User: The target is a polyketide cyclase from an unclassified Marinomonas, possibly just one domain of it.

Target sequence: MMNIAISVEINTPIKDVWHDMATDFPNIANWYSPVVKSYELPHTPRLSGAPCSGRVCEFTQDEMGLKAAERITQYDEGNKRLEVEVDIINTHSIAMIRGNHASFQLSEISPARTLLIFRAKPELKLLGRVLSPLLQMTLCSQFMDMLNAFKQYSEGLKRAF

Starting minibinder, 82 residues: GEEVLFEEDLGEGASVRVSKRRDENGKRTHTLEARSPDNRNVVGIEYEPDDDEDDDELDAMFLQMGREALAELQEEARRAAQ

The two are predicted to dock like this:
């Protein structure tokens, strides 16, 4: 079983980070360039209090290409925690994982600084287990790139006032 | 107890650490932790092997990951100095 944990400090108030990450959950294509298109997960019941049921991230322009369907399985605005179950669609391409269970947890460092803790439990295909060290470095790098892109996005937004 | 397989301190809070431990029930865990000074990021990987997974093979995998993480931190530091 693989567990990945990444934390990044974001120089943005926790309320604003929560909006950017969780409230605006489907907006990932606007800040993470490997996602070419993203939208609300269709045909899926929404948890009470959640802004949407989840998101779909498309990584290619081919509608039969690699996608991630990310269903929100826990949404706790009070505790600033979001959990998703990720299913990888069209995994026959180059992916060595079937899916992922992920969580995003925010903590306030100060009024203007937020700690984001991301955790992932990838579901590996048989081939992915055999190539595990290379896959782990690739997955960790991709998650780190995503979180750094989010950090830059959230820190760079101009808030209305 | 915890056994440190690899550790490198790059200064200014940047570091890489590879370790393993076995708990009171014999459960094994291999860990990689990497820290970056510029972003104050912490990356951690924990792996709990199945009972039949070879410990020497796991050590080699995590040492390789540690060396690659170290190389990436050193490359970032070199680029920042330019």
């Amino acid at each position: 079983m693989m567990n990945i944990a990444i934390s990044v400090e974001i120089n943005t108030p926790i309320k604003d980070v929560w909006h950017d990450m969780a409230t605006d959950f489907p907006n990932i294509a606007n800040w993470y360039s490997p996602v070419v298109k993203s939208y609300e997960l269709p045909h899926t019941p929404r948890l009470s209090g959640a802004p949407c049921s989840g998101r779909v991230c498309e990584f290619t322009q081919d509608e039969m290409g690699l996608k991630a369907a990310e269903r929100i399985t826990q949404y706790d605005e009070g505790n600033k925690r979001l959990e998703v179950e990720v299913d990888i669609i069209n995994t026959h391409s180059i992916a060595m994982i079937r899916g992922n269970h992920a969580s995003f947890q925010l903590s306030e460092i100060s009024p203007a600084r937020t700690l984001l803790i991301f955790r992932a439990k990838p579901e590996l295909k048989l081939l992915g287990r055999v190539l595990s060290p290379l896959l782990q470095m690739t997955l960790c790098s991709q998650f780190m790139d995503m979180l750094n892109a989010f950090k830059q996005y959230s820190e760079g937004l101009k808030r209305a006032f | 107890g915890e056994e440190v397989l690899f550790e490198e301190d790059l200064g200014e809070g940047a570091s890489v650490r590879v370790s393993k431990r076995r708990d009171e029930n014999g459960k094994r865990t291999h860990t990689l932790e990497a820290r970056s000074p510029d972003n104050r990021n912490v990356v951690g990987i924990e792996y709990e092997p199945d009972d039949d997974e070879d410990d020497d093979e796991l050590d080699a995998m995590f040492l390789q990951m540690g060396r690659e993480a170290l190389a990436e931190l050193q490359e970032e530091a070199r680029r920042a100095a330019q």

What is the site like?

Expert: It combines the target's N-terminal stretch, M1 to E9, in strand form, with a mostly nonpolar helical patch: P133, L134, M137, C140, S141 and M144. Every structure and binding effect described here is computed rather than measured.

User: Say what the binder edit L58D does to the interaction with the target.

Expert: Nothing notable is predicted. An acid replaces a leucine in the binder's helix, but neither version docks convincingly, so there are no contacts to compare. The starting design stays.

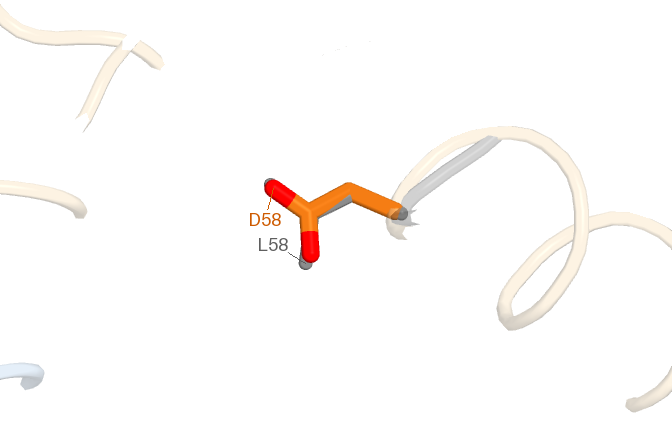
L58D, with the old binder laid onto the new pose, the old side chain gray and the new one orange; target residues, blue in the close-ups, are too distant to appear here. Here and below, any dashes link polar atoms that lie close in one sampled model; some don't hold up in repeat predictions, and the text doesn't count them.

User: Judge the V42T+L73F mutant: does binding drop?

Expert: No, predicted binding climbs sharply, and this becomes the best design so far. A credible pose emerges, with T42 in the binder's fourth strand pairing backbone to backbone with target S7 and making further hydrogen bonds to it. Threonine favors strands and offers a hydroxyl, which plausibly suits a serine neighbor. Binder F73 has no stable target contact, though neither edit can be credited alone.

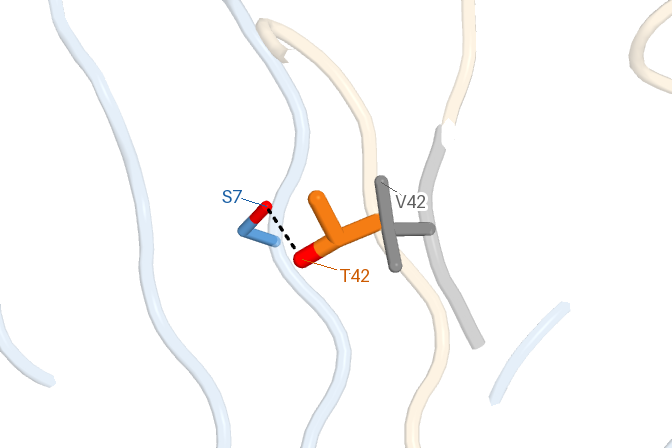
V42T beside target S7.

User: Is it true that G44E+M65F would leave binding unaffected?

Expert: No, binding is expected to rise, and both edits carry forward. Binder position 44 keeps its backbone hydrogen bond to target A5. In the binder's helix, M65 rests against target M137, whereas F65 also reaches C140 and S141. Elsewhere, binder R40 pairs with the backbone of target E9 and leaves the similarly charged R113, while binder Y47 and M61 meet target P133 and L134, respectively. The ring may cover the patch better, and replacing glycine may steady the strand.

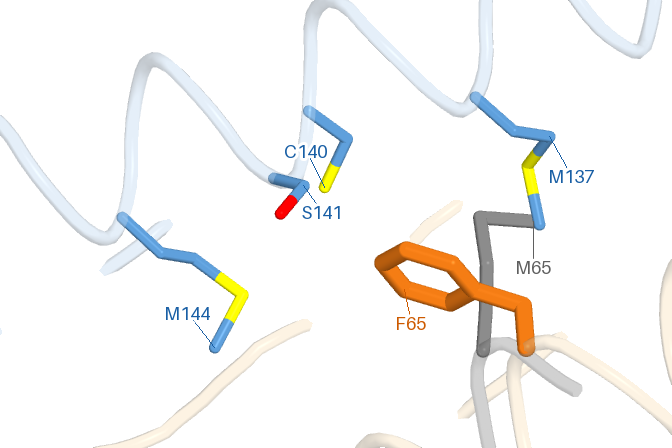
M65F with target M137, C140, S141 and M144.

User: What does L58E do to the interaction?

Expert: It greatly loosens the modelled interaction and is not kept. Binder L58 lies against target P133, and glutamate gives up that contact, probably because a charge suits the nonpolar proline ring poorly. The earlier L58D had no settled interface to disturb.

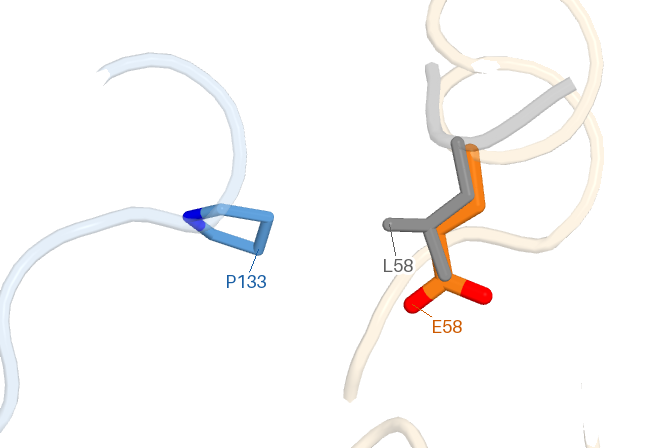
L58E with target P133.

User: Does binding drop with E46M+L58F?

Expert: Yes, predicted binding drops steeply, so neither edit stays. Binder M46 retains the backbone bond to target N3, and F58 still touches target P133. The contacts do not explain the loss.

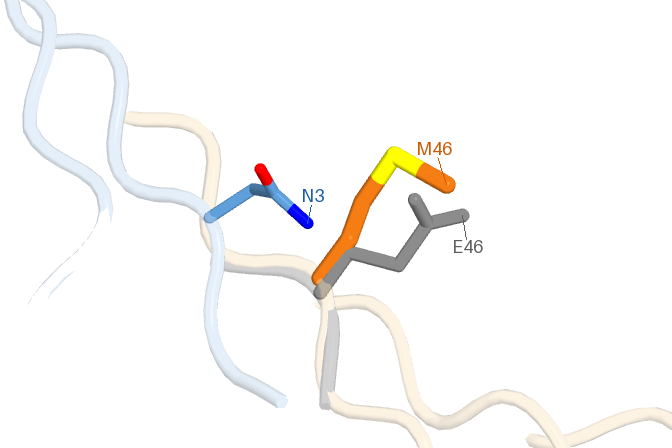
E46M beside target N3.

User: Would T42Y+V43G leave binding unaffected?

Expert: No, computed binding falls far below that of the best design so far. Binder Y42 keeps the backbone pairing with target S7 but loses threonine's additional hydrogen bonds. Binder V43 nestles against target I6 and M144, whereas G43 only grazes A5 and I6. The pose shifts, and binder R40 loses its backbone bond to target E9. Lost hydrogen bonds, lost packing and a floppier strand could all contribute.

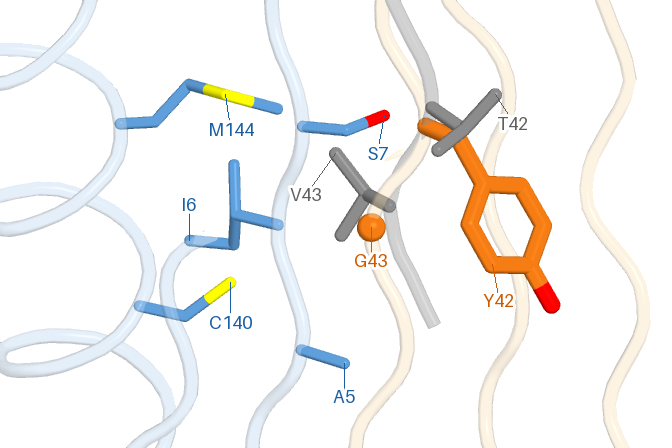
T42Y+V43G with target A5, I6, S7, C140 and M144.

User: Say what E76M does to the interaction.

Expert: It loosens the predicted interaction and is set aside. Neither side chain at this helix position holds a target contact. Binder R40 ends up near target R113, a possible repulsion, but any link to the edit is indirect.

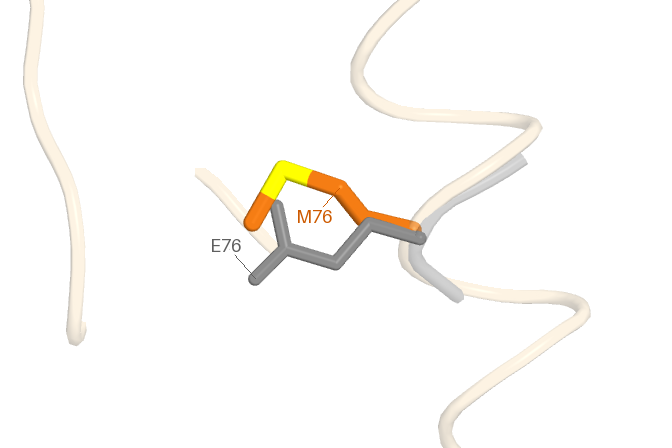
E76M, with no target residue near enough to draw.

User: Judge E46S+Y47W: does binding drop?

Expert: Yes, modelled binding drops heavily, and the mutant is discarded. Binder S46 preserves the backbone bond to target N3. Binder Y47 sits against target M1, M2 and P133, while W47 meets M2 and Q136. Binder I45, M61 and F62 also lose packing contacts. The larger ring may fit poorly between strand and helix, although the serine could share the blame.

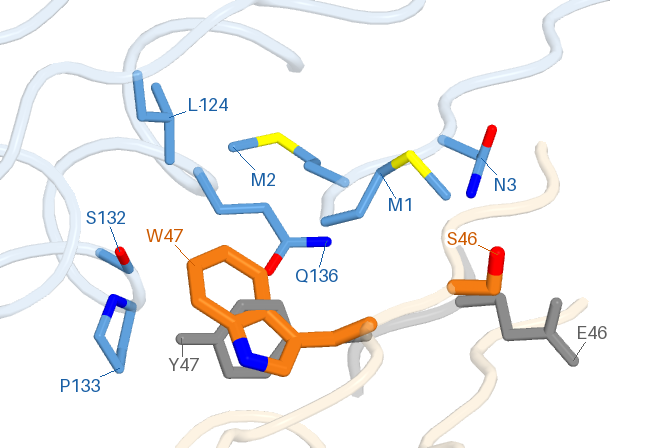
E46S+Y47W with target residues including M1, M2, N3, P133 and Q136.

User: Is it true that R40P+D52E would leave binding unaffected?

Expert: No, predicted binding drops sharply, and no reliable pose remains. Both edits are in binder loops: R40 lies against target E9 and bonds to its backbone, while D52 has no lasting contact. Proline lacks an amide hydrogen and restricts the backbone, so it may disrupt the approach to the strand, but its effect is not isolated. Neither edit is kept.

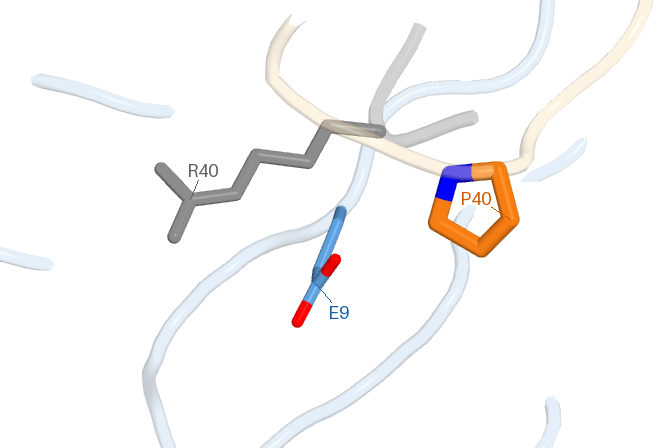
R40P with target E9, the mutant laid onto the earlier design's pose.

User: What does R40K+F73V do to the interaction?

Expert: Nothing notable; the computed interaction holds, and the best design so far is unchanged. Binder K40 makes the same contacts with target E9 as arginine, and position 73 remains without a steady partner. Binder D52 gains a hydrogen bond to target R129, while M61 and F62 lose some packing. Neither R40 nor F73 seems irreplaceable.

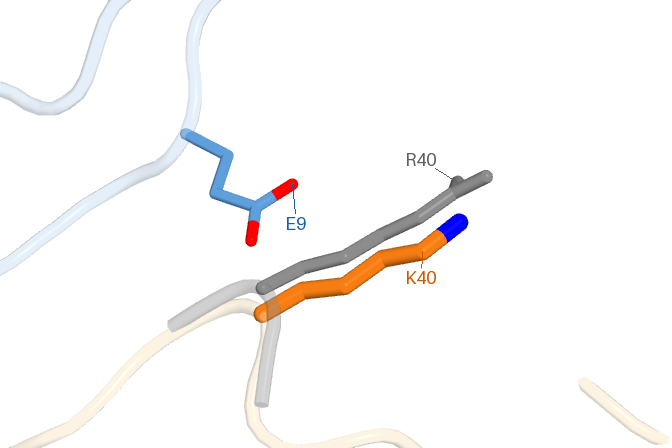
R40K beside target E9.

User: Judge the A60R mutant: does binding drop?

Expert: No, it is predicted to hold steady. Neither alanine nor arginine at this helix position engages the target consistently, which probably explains the tolerance. A60 stays.

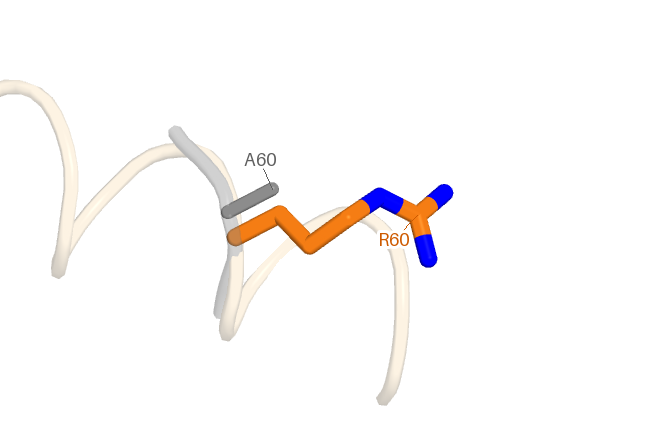
A60R, with no target residue within drawing range.

User: Would E46L leave binding unaffected?

Expert: Yes, essentially unaffected in the prediction, so E46 stays. The backbone bond to target N3 survives, though binder F62 loses contact with target M137. This tolerance hints that L58F and Y47W drove the earlier paired losses, without proving it.

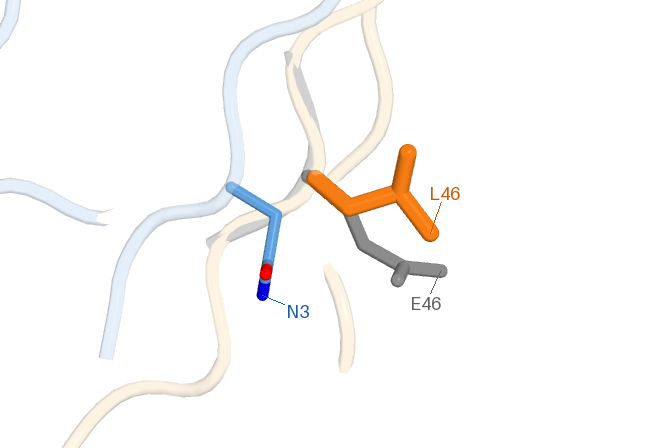
E46L beside target N3.

User: Say what Y47K does to the interaction.

Expert: It loosens the modelled interaction and is rejected. Lysine merely brushes target Q136, giving up tyrosine's contacts with M1, M2 and P133. Backbone bonds vanish at both ends of the pairing, from binder E48 to target M1 and binder R40 to target E9, although binder D38 and N39 gain hydrogen bonds. The tyrosine ring appears to help anchor the strand.

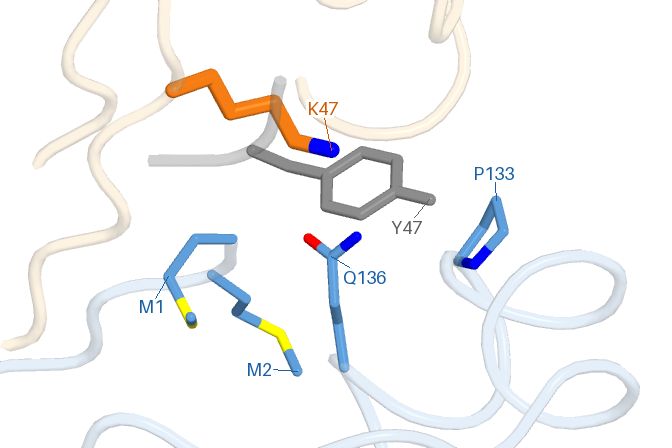
Y47K with target M1, M2, P133 and Q136.

User: Does binding drop with E72V?

Expert: No, predicted binding climbs, making this the best design so far. Binder E72 only skims target M144 and N148, and V72 has no persistent contact, but binder I45 now reaches target I4. The benefit may come indirectly from how the binder settles; valine's own contacts do not explain it.

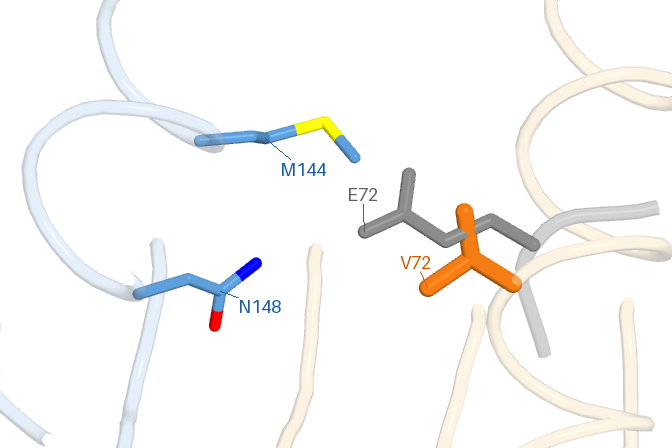
E72V with target M144 and N148.

User: Is it true that E44M+F65I would leave binding unaffected?

Expert: No, binding is expected to fall greatly, so both edits are left behind. Binder M44 keeps the backbone bond to target A5. Binder F65 by now spans target M137, C140, S141 and M144, whereas I65 reaches only M137, which binder I45 and M61 cease to touch. This fits a preference for a broad ring at 65, though position 44 changes alongside it both times.

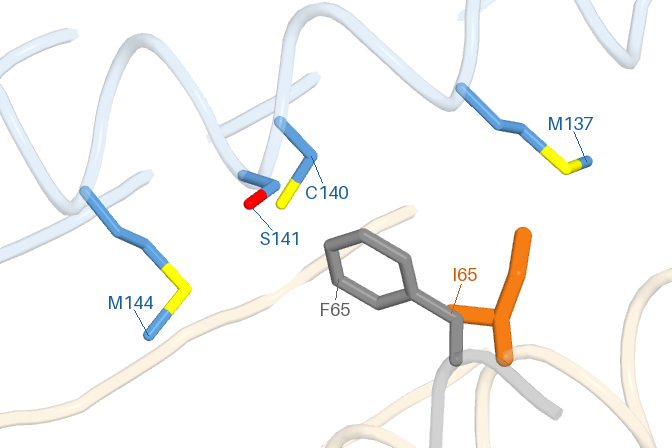
F65I with target M137, C140, S141 and M144.

User: What does P37E+N39Q do to the interaction?

Expert: It severely loosens the predicted interaction, leaving no trustworthy pose, and is not adopted. Binder P37 has no regular target contact and N39 scarcely reaches target S7, so direct contacts explain little. These residues may instead shape the loop leading into the binding strand.

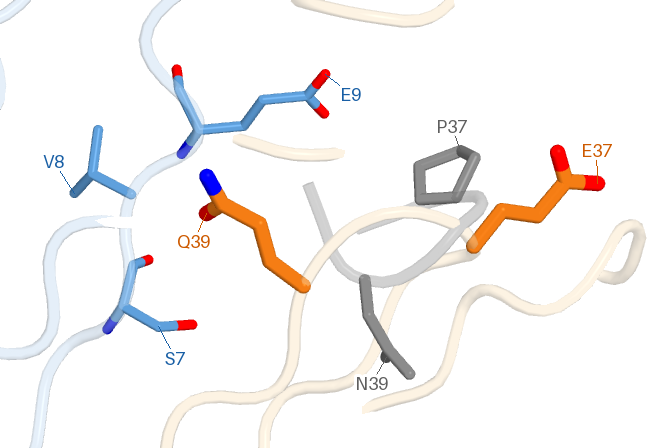
P37E+N39Q with target S7, V8 and E9, the mutant laid onto the earlier design's pose.

User: Which design is best overall?

Expert: The one carrying V42T+G44E+M65F+E72V+L73F. It has a confidently modelled interface and is predicted to bind far better than the start.

Its sequence: GEEVLFEEDLGEGASVRVSKRRDENGKRTHTLEARSPDNRNTVEIEYEPDDDEDDDELDAMFLQFGREALAVFQEEARRAAQ

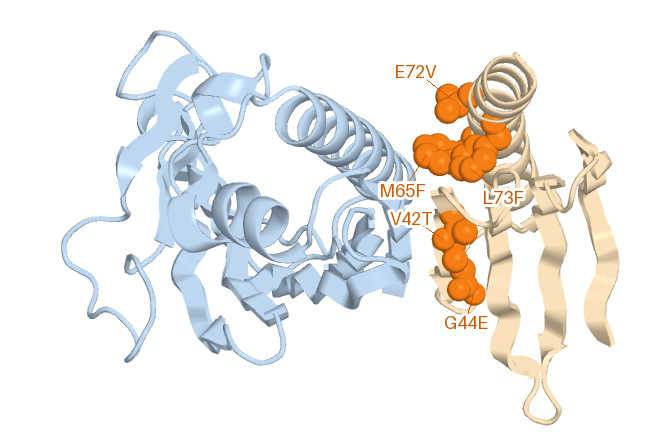
The final complex, with the target pale blue, the binder pale orange and side chains that differ from the start as orange spheres.

User: What does this target want from a binder?

Expert: The predictions favor a strand running antiparallel to the target's N-terminal strand, with binder positions 40, 42, 44, 46 and 48 bonding through the backbone to target E9, S7, A5, N3 and M1. Some of these side chains can vary, with lysine tolerated at 40 and leucine at 46, while threonine at 42 adds hydrogen bonding to target S7.

They also favor nonpolar packing beside that pairing. Binder V43, I45 and Y47 bridge the target's strand and helix, and binder L58, M61, F62 and the aromatic F65 cover the helical patch. Valine is preferred to glutamate at 72, apparently indirectly.

They argue against lysine at 47, glutamate at 58 and methionine at 76. Less certainly, because the evidence comes from paired edits, they disfavor proline at 40, glycine at 43, bulkier rings at 42, 47 or 58, a smaller side chain at 65, and replacing the loop's P37 and N39.